User: A tryptophan on a helix marks the binding site of this target, a PaaI family thioesterase. The binder is a nanobody.

Target: MISRGHYSPVFVTIGSTIHGGAIASLIDTAATVAAWSDNTVPENMRGTTVGLTVTYLAPAEGEDLRATARVLRRGRSLVYLDVEVQSVSGTSVARGLVTYKLG

Starting nanobody: EVQLVESGGGLVQPGGSLRLSCAASGYIFSILMMGWYRQAPGKGREFVAAILSDGSTVYADSVKGRFTISRDNSKNTVYLQMNSLRAEDTAVYYCAAILWGPEHYAYWGQGTQVTVSS

Computed backbone of the complex, before any changes:
């Protein structure tokens, strides 16, 4: 192993008819799960999304979507996440950048 | 208010199996995910596994293929089936529920001890 950091992607799926707001909700959910799915638990037991940016790349038509969240950086209380949304056939449907306050 | 009650911990030999249970009660409408964390002596809490309200699951790399999380929606109960247990799995296992809202808040159980004796 050459990398010093390791984390697992988080996958969340939604059904075949997709509104842009549902895609944003999928991104937010995947990021939230990834932020909490780590060895650090905040003393105050709280978290919230403080920033969400979505770029819609392709229409979502007739396929389930899968969001994959990756932690880019964990600061003292802020978690920075990148979320890719793909159709099950592999088309990139959207990309999100999320800033999550854990703590 | 959510209350979480864990059970199923105990002493087991390496290679053995245990099944943990966590029953949730109270205001469970807004639960985003339920899951398990563990804490070995002298260490912080470590994420183990979670199950989302839609049934999607997430696992720490250290337990993939050995542990399975599942849910019985009729009882608001989450299970952790732990197979192929190792000494490094020894810890207090805590059930957690993360709730949606203007802020997300984690509720925790009191923990159940799992000991894998070598």
């Amino acid at each position: 192993m050459i990398s010093r950091g390791h984390y697992s992607p988080v996958f969340v799926t939604i059904g075949s008819t997709i509104h842009g707001g549902a895609i944003a909700s999928l991104i937010d959910t995947a990021a939230t799960v990834a932020a909490w799915s780590d060895n650090t638990v905040p003393e105050n037991m709280r978290g919230t999304t403080v920033g969400l940016t979505v770029t819609y790349l392709a229409p979502a038509e007739g396929e389930d979507l899968r969001a994959t969240a990756r932690v880019l950086r964990r600061g003292r209380s802020l978690v920075y996440l990148d979320v890719e949304v793909q159709s099950v056939s592999g088309t990139s449907v959207a990309r999100g950048l999320v800033t999550y306050k854990l703590g | 208010e959510v209350q979480l009650v864990e059970s199923g911990g105990g002493l087991v030999q390496p290679g053995g199996s245990l099944r943990l249970s966590c029953a949730a009660s109270g205001y469970i409408f807004s639960i985003l995910m339920m899951g398990w964390y563990r804490q070995a002596p002298g260490k912080g809490r470590e994420f183990v596994a979670a199950i989302l309200s839609d049934g999607s699951t997430v696992y720490a790399d250290s337990v993939k293929g050995r542990f399975t999380i599942s849910r019985d929606n009729s009882k608001n109960t989450v299970y952790l089936q732990m197979n192929s247990l190792r000494a490094e799995d020894t810890a207090v296992y805590y059930c957690a529920a993360i709730l949606w809202g203007p802020e997300h808040y984690a509720y925790w159980g009191q923990g159940t001890q799992v000991t894998v004796s070598s």

How do they meet?

Expert: All structures and binding outcomes here are computed, not measured. The target's Trp36 touches binder Ile98 and Ala106 in CDR3, a loop that also pairs with the backbone of target Met45 and Gly47. CDR1 and CDR2 cover the target's helical Thr32 and Val33, while the framework meets its loop from Ser37 to Val41. Numbering is sequential along each chain, without an antibody scheme.

User: With the starting design as the baseline, would Asp54Ser be a stronger or weaker candidate?

Expert: Neither; predicted binding seems equivalent, so the baseline stays. In CDR2, Asp54 only grazes target Val12 and Thr13, and serine finds no lasting partner, so there is probably little to lose here.

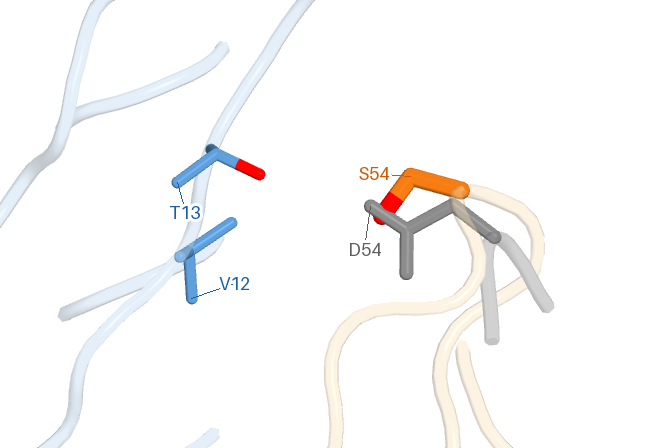
Asp54Ser near target Val12 and Thr13, with the old side chain gray, the new one orange and target residues blue. In every panel, a dashed line is a polar contact in that particular model; a bond that most other predictions lack is treated as absent in the text.

User: Is Tyr59Val/His104Thr better, worse or a tie?

Expert: A predicted tie, and it is not kept. In CDR2, valine loses a faint touch on target Ser8. In CDR3, threonine trades histidine's contacts with target Thr32 and Tyr100 for packing against Trp36. The backbone hydrogen bond to target Gly47 survives, which may cushion the change.

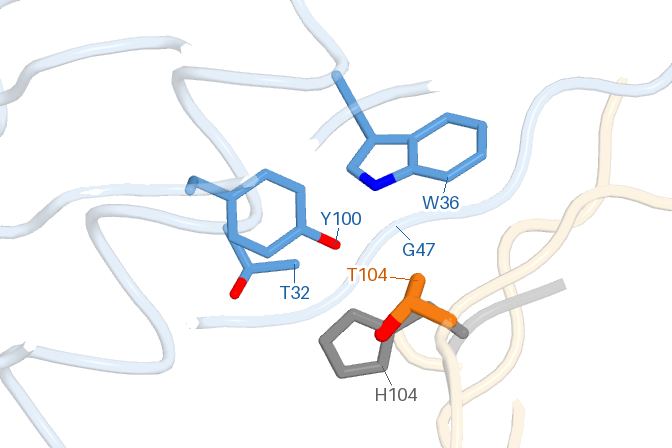
His104Thr among target Thr32, Trp36, Gly47 and Tyr100, with the old binder overlaid on the new pose.

User: What does Leu32Glu/His104Lys/Ala106Asn do to binding?

Expert: Decline is the prediction. The original residues lie against target Thr32, Trp36, Met45, Gly47 and Tyr100, but the variant cannot be placed reliably. Burying new charges may be costly, though no single substitution can be blamed.

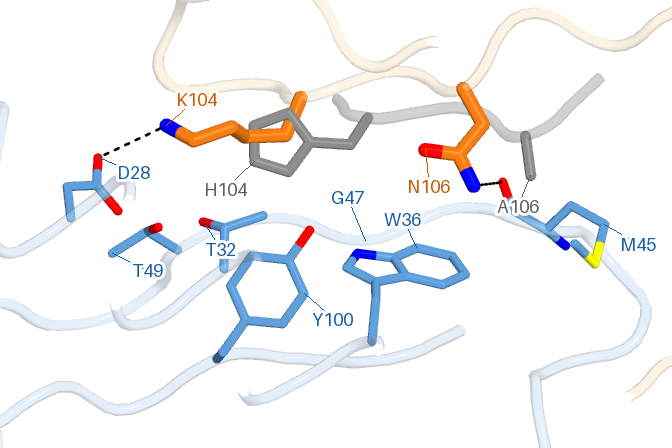
His104Lys and Ala106Asn near target Trp36, Met45, Gly47 and Tyr100.

User: Could Tyr105Lys weaken the interaction?

Expert: Unlikely; it is predicted to strengthen it, and becomes the baseline. The CDR3 tyrosine rests against target Met45 and Arg46. Lysine keeps only Arg46, bringing like charges together, so the contacts do not explain the gain.

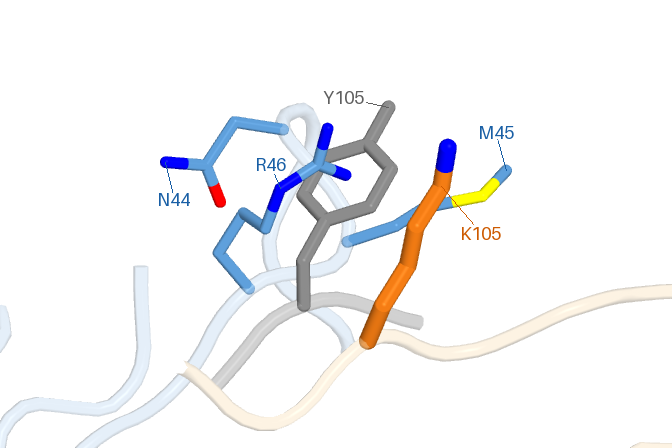
Tyr105Lys beside target Asn44, Met45 and Arg46.

User: Is Ser53Asp/Val58Ile/Ile98Arg a gain, a loss or neutral?

Expert: A large predicted loss. In the baseline's CDR2, Ser53 has no stable partner and Val58 only skims the target, whereas Ile98 sits against target Trp36. The variant has no dependable placement, but a charge replacing that hydrophobic contact is a plausible cause.

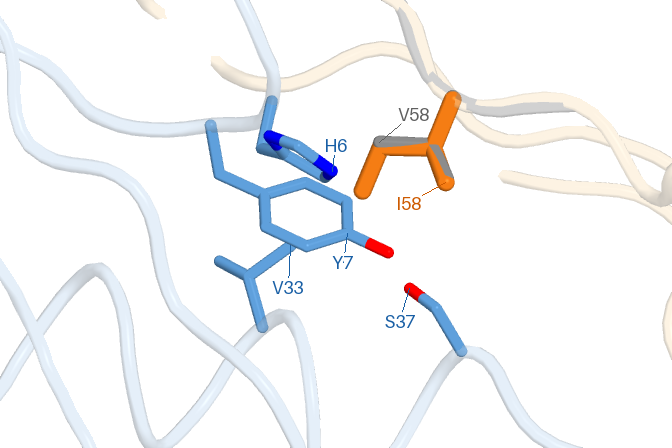
Val58Ile near target Tyr7, Val33 and Ser37, with the variant overlaid on the earlier pose.

User: Would Met33Asn/Ile98Tyr bind more strongly or more weakly?

Expert: Far more weakly, the prediction suggests. Binder Met33, in CDR1, covers target Val33 and joins Ile98 against target Trp36. No reliable arrangement emerges for the variant; a polar amide and a bulky ring may suit this patch less well than the original hydrophobic pair.

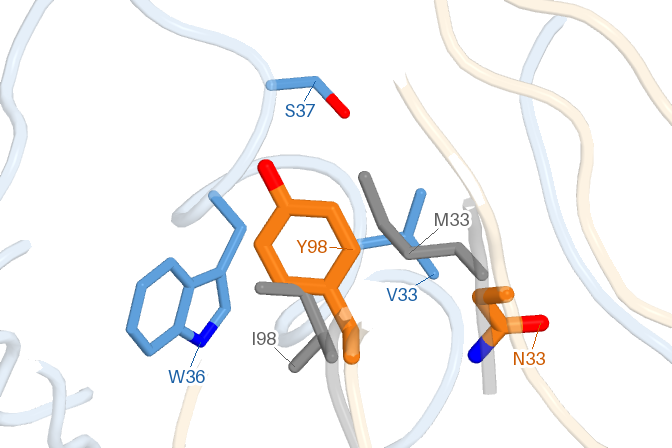
Met33Asn/Ile98Tyr near target Val33, Trp36 and Ser37, overlaid on the earlier pose.

User: How would you tag Leu52Val/Trp100Arg: better, worse or tie?

Expert: Better, as modelled, and both join the baseline. In CDR2, valine keeps leucine's contact with target Val33 using less bulk. In CDR3, Trp100 only brushes target Thr29, and arginine has no persistent contact. It may suit an exposed position better, but the contributions cannot be separated.

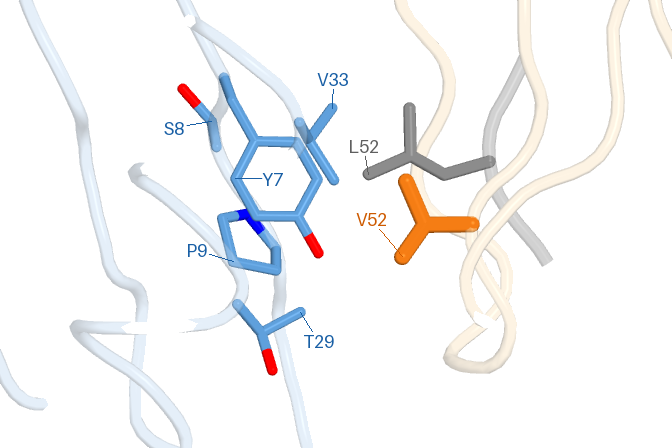
Leu52Val near target Pro9, Thr29 and Val33.

User: What verdict describes Ser56Asp/His104Asn/Ala106Ser?

Expert: Improvement, by prediction, making this the baseline. In CDR2, Ser56 hardly reaches target Pro9, while aspartate lies against Phe11 and hydrogen-bonds to the Thr13 backbone. Binder Asn104 sheds histidine's packing but keeps the bonds to target Gly47 and Tyr100. Binder Ser106 still touches target Trp36 and adds packing and hydrogen bonding with Met45. Short polar side chains seem well suited to these accessible backbone groups.

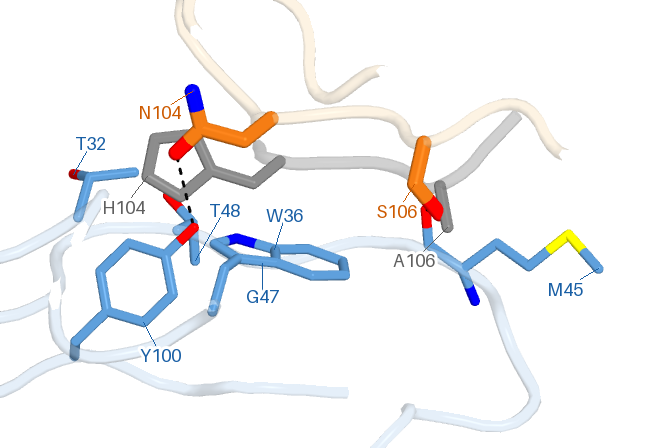
His104Asn and Ala106Ser with target Trp36, Met45, Gly47 and Tyr100.

User: Might Asp56Ile weaken binding?

Expert: Yes, it is expected to. Isoleucine cannot accept the hydrogen bond from the target's Thr13 backbone, and contact with Phe11 goes too. This lone substitution supports a role for binder Asp56, which stays.

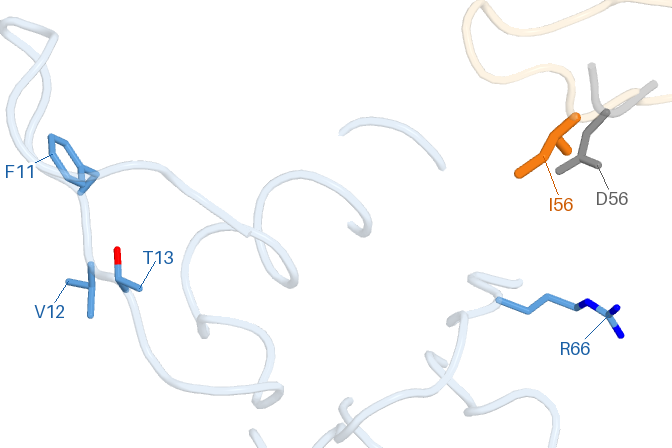
Asp56Ile beside target Phe11, Val12 and Thr13.

User: Gain, loss or neutral for Glu103Asp/Asn104Arg/Ser106Ala?

Expert: A large computed loss. Binder Asp103 preserves the salt bridge to target Arg46. Arginine reaches target Asp28, Thr32 and Thr49 but gives up Gly47 and Tyr100, while alanine lets go of Met45. The new salt bridge to Asp28 apparently cannot make up for the lost backbone pairing.

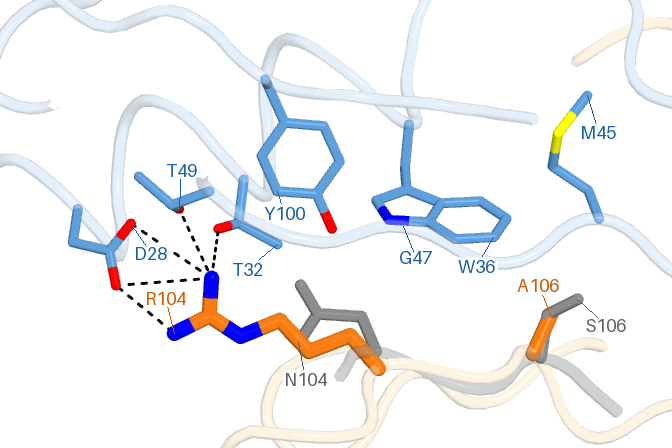
Asn104Arg and Ser106Ala among target Asp28, Trp36, Met45 and Gly47.

User: Does Ser106Thr make a stronger or weaker candidate?

Expert: Much weaker, it seems from the prediction. Threonine still touches target Trp36 and hydrogen-bonds to Met45, but the backbone-to-backbone bond disappears and the binder shifts. One extra methyl group probably crowds this spot.

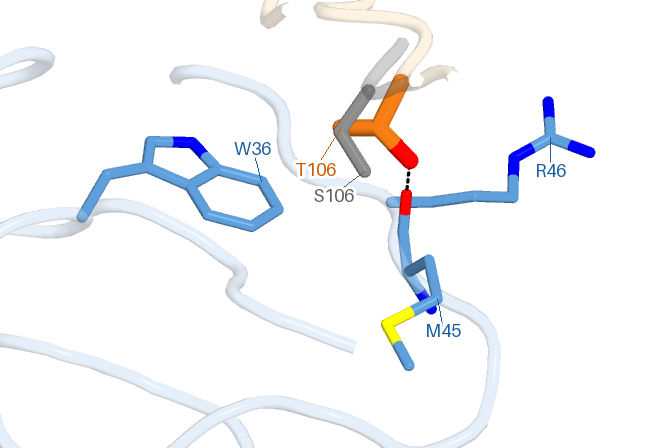
Ser106Thr beside target Trp36, Met45 and Arg46.

User: Better, worse or tie for Asp56Trp/Lys105Glu/Ser106Tyr?

Expert: Far worse, as computed. The binder moves, with tryptophan meeting target Ala22 and Leu26 instead of Phe11 and Thr13. Glutamate forms a salt bridge with target Arg46, while tyrosine keeps the backbone pairing with Met45 but lacks serine's additional bond. Added bulk may outweigh the better charge match.

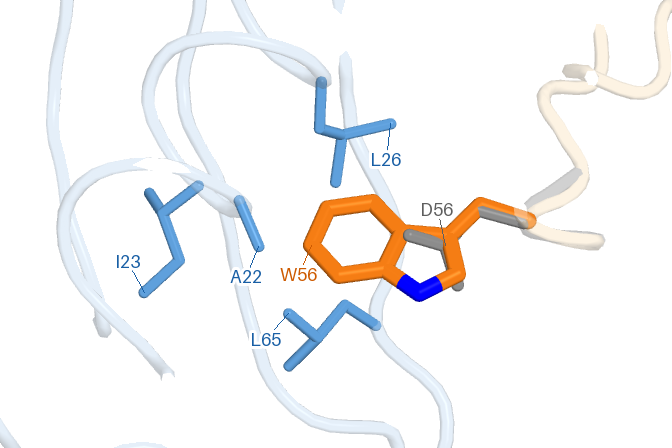
Asp56Trp near target Ala22 and Leu26, with the old binder overlaid on the new pose.

User: Sum up Asp56Val/Val58Ile/Ser106Asn.

Expert: Decline, and a steep one is predicted. Binder Val56 keeps target Phe11 but loses the Thr13 bond, and Ile58 still meets target Val10. Binder Asn106 loses target Trp36 and the backbone pairing with Met45. The missing hydrogen bonds are likely contributors.

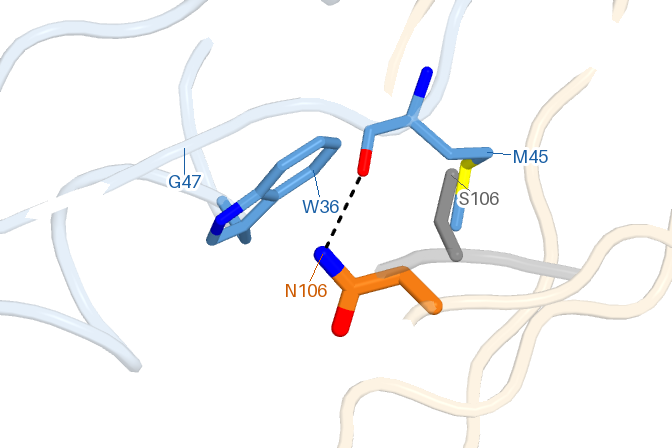
Ser106Asn with target Trp36, Met45 and Gly47.

User: Could Ile98Phe weaken the interaction?

Expert: Yes, the modelled weakening is large. Phenylalanine still contacts target Trp36, but binder Met33 no longer does, and CDR2 loses contacts with target Phe11 and Thr13. The larger ring may disturb how the other loops sit.

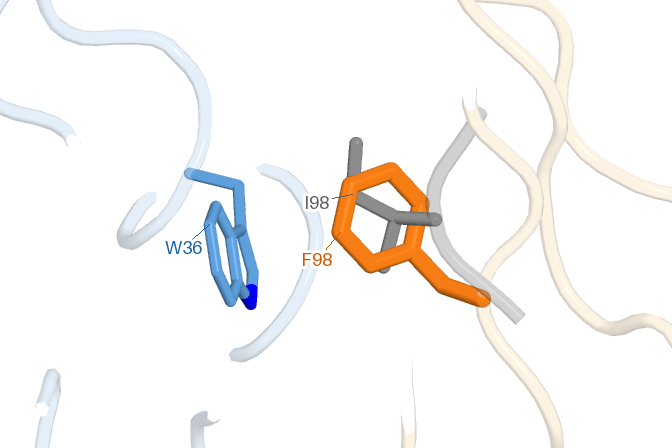
Ile98Phe beside target Trp36.

User: How would you label Pro102Val/Asn104Thr: gain, loss or neutral?

Expert: A predicted loss. In CDR3, valine retains proline's backbone bond to target Thr48. Threonine keeps the bonds to target Gly47 and Tyr100 and adds packing against Trp36 and Gly47. These contacts leave the decline unexplained.

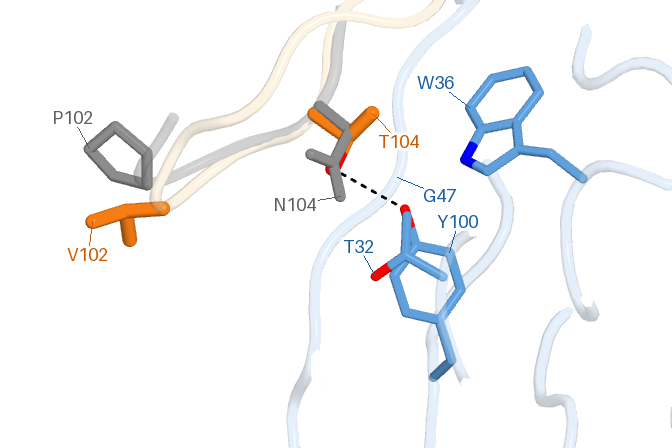
Pro102Val/Asn104Thr near target Trp36, Gly47 and Tyr100.

User: Would Leu32Tyr/Asp54Glu/Asn104Asp be stronger or weaker?

Expert: Much weaker is the expectation. In CDR1, tyrosine keeps target Thr32 but loses Val33. Binder Asp54 bonds to the target's Thr13 backbone in this baseline, whereas the longer glutamate merely touches that residue. Binder Asp104 retains asparagine's bonds but adds a charge. Any of these could contribute.

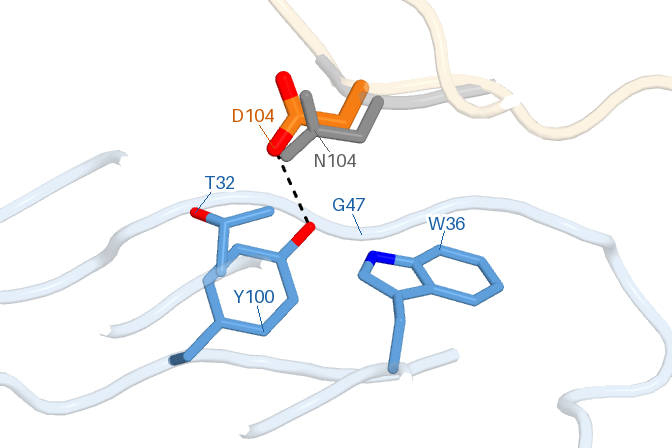
Asn104Asp among target Thr32, Trp36, Gly47 and Tyr100.

User: Is Asp56Tyr/Asn104Asp/Lys105Arg better, worse or tied?

Expert: Worse, by prediction. Tyrosine leaves target Phe11 and Thr13 for a glancing contact with Ser8, and the binder repositions. The CDR3 substitutions preserve contacts with target Arg46, Gly47 and Tyr100, so losing binder Asp56 is a plausible, though not isolated, cause.

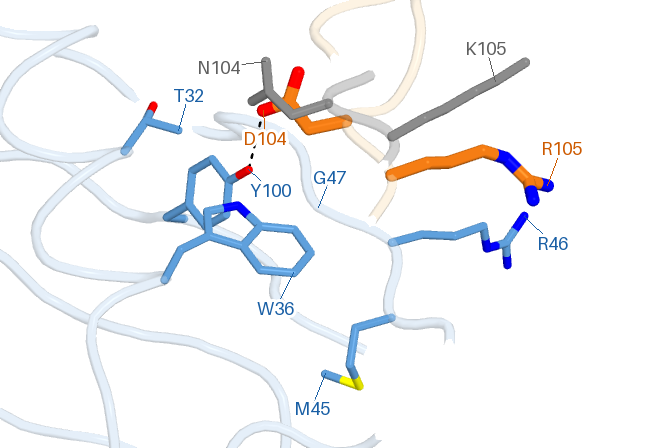
Asn104Asp and Lys105Arg near target Arg46, Gly47 and Tyr100.

User: Which word fits the effect of Val52Tyr?

Expert: Decline, predicted to be large. Tyrosine still meets target Val33, but its CDR2 neighbours lose contacts with target Val10, Phe11 and Thr13. The ring probably props the loop away from that strand.

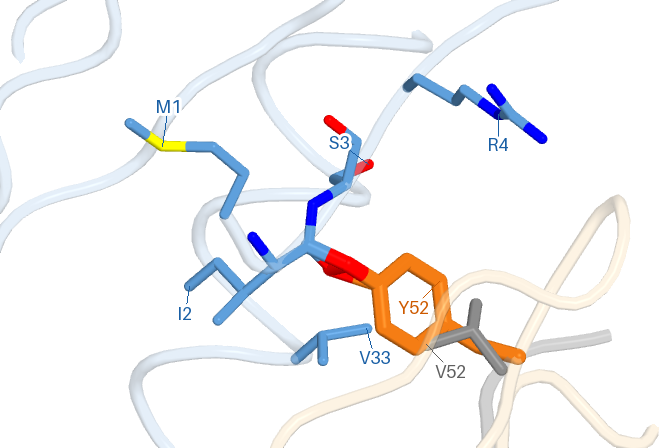
Val52Tyr near target Ile2, Arg4 and Val33.

User: Which design comes out best overall?

Expert: The one carrying Leu52Val/Ser56Asp/Trp100Arg/His104Asn/Tyr105Lys/Ala106Ser. It is predicted to bind far better than the start, with moderate confidence in its modelled interface.

Its sequence: EVQLVESGGGLVQPGGSLRLSCAASGYIFSILMMGWYRQAPGKGREFVAAIVSDGDTVYADSVKGRFTISRDNSKNTVYLQMNSLRAEDTAVYYCAAILRGPENKSYWGQGTQVTVSS

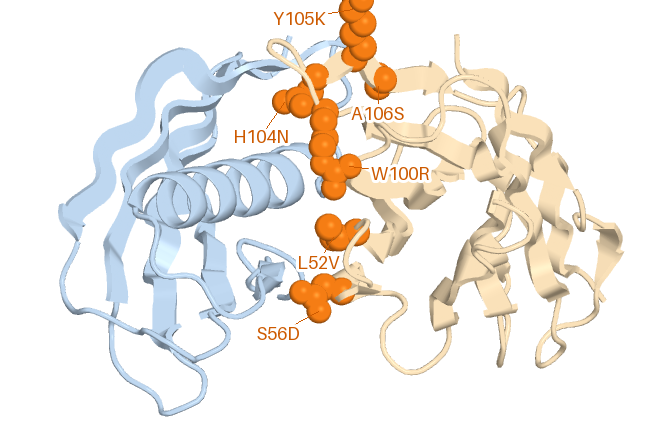
The whole final complex, with the target pale blue, the binder pale orange and side chains that differ from the start as orange spheres.

User: What does this target want from a binder?

Expert: The predictions favor nonaromatic hydrophobic side chains over the target's Thr32, Val33 and Trp36, supplied by binder Leu32, Met33, Val52 and Ile98. Framework Tyr37, Phe47 and Trp108 cover the adjoining target loop, though they are never varied.

Around that core, they favor short polar residues: binder Asp54 and Asp56 at the target's Thr13 backbone, Ser106 at target Met45, and Asn104 at target Gly47 and Tyr100. Binder Glu103 pairs with target Arg46, and Lys105 is preferred to tyrosine for reasons that remain unclear.

They disfavor aromatic rings at binder positions 52 and 98, anything larger than serine at 106, and hydrophobic replacements for Asp56. Long, positively charged residues at 104 also look risky, although they appear only alongside other substitutions.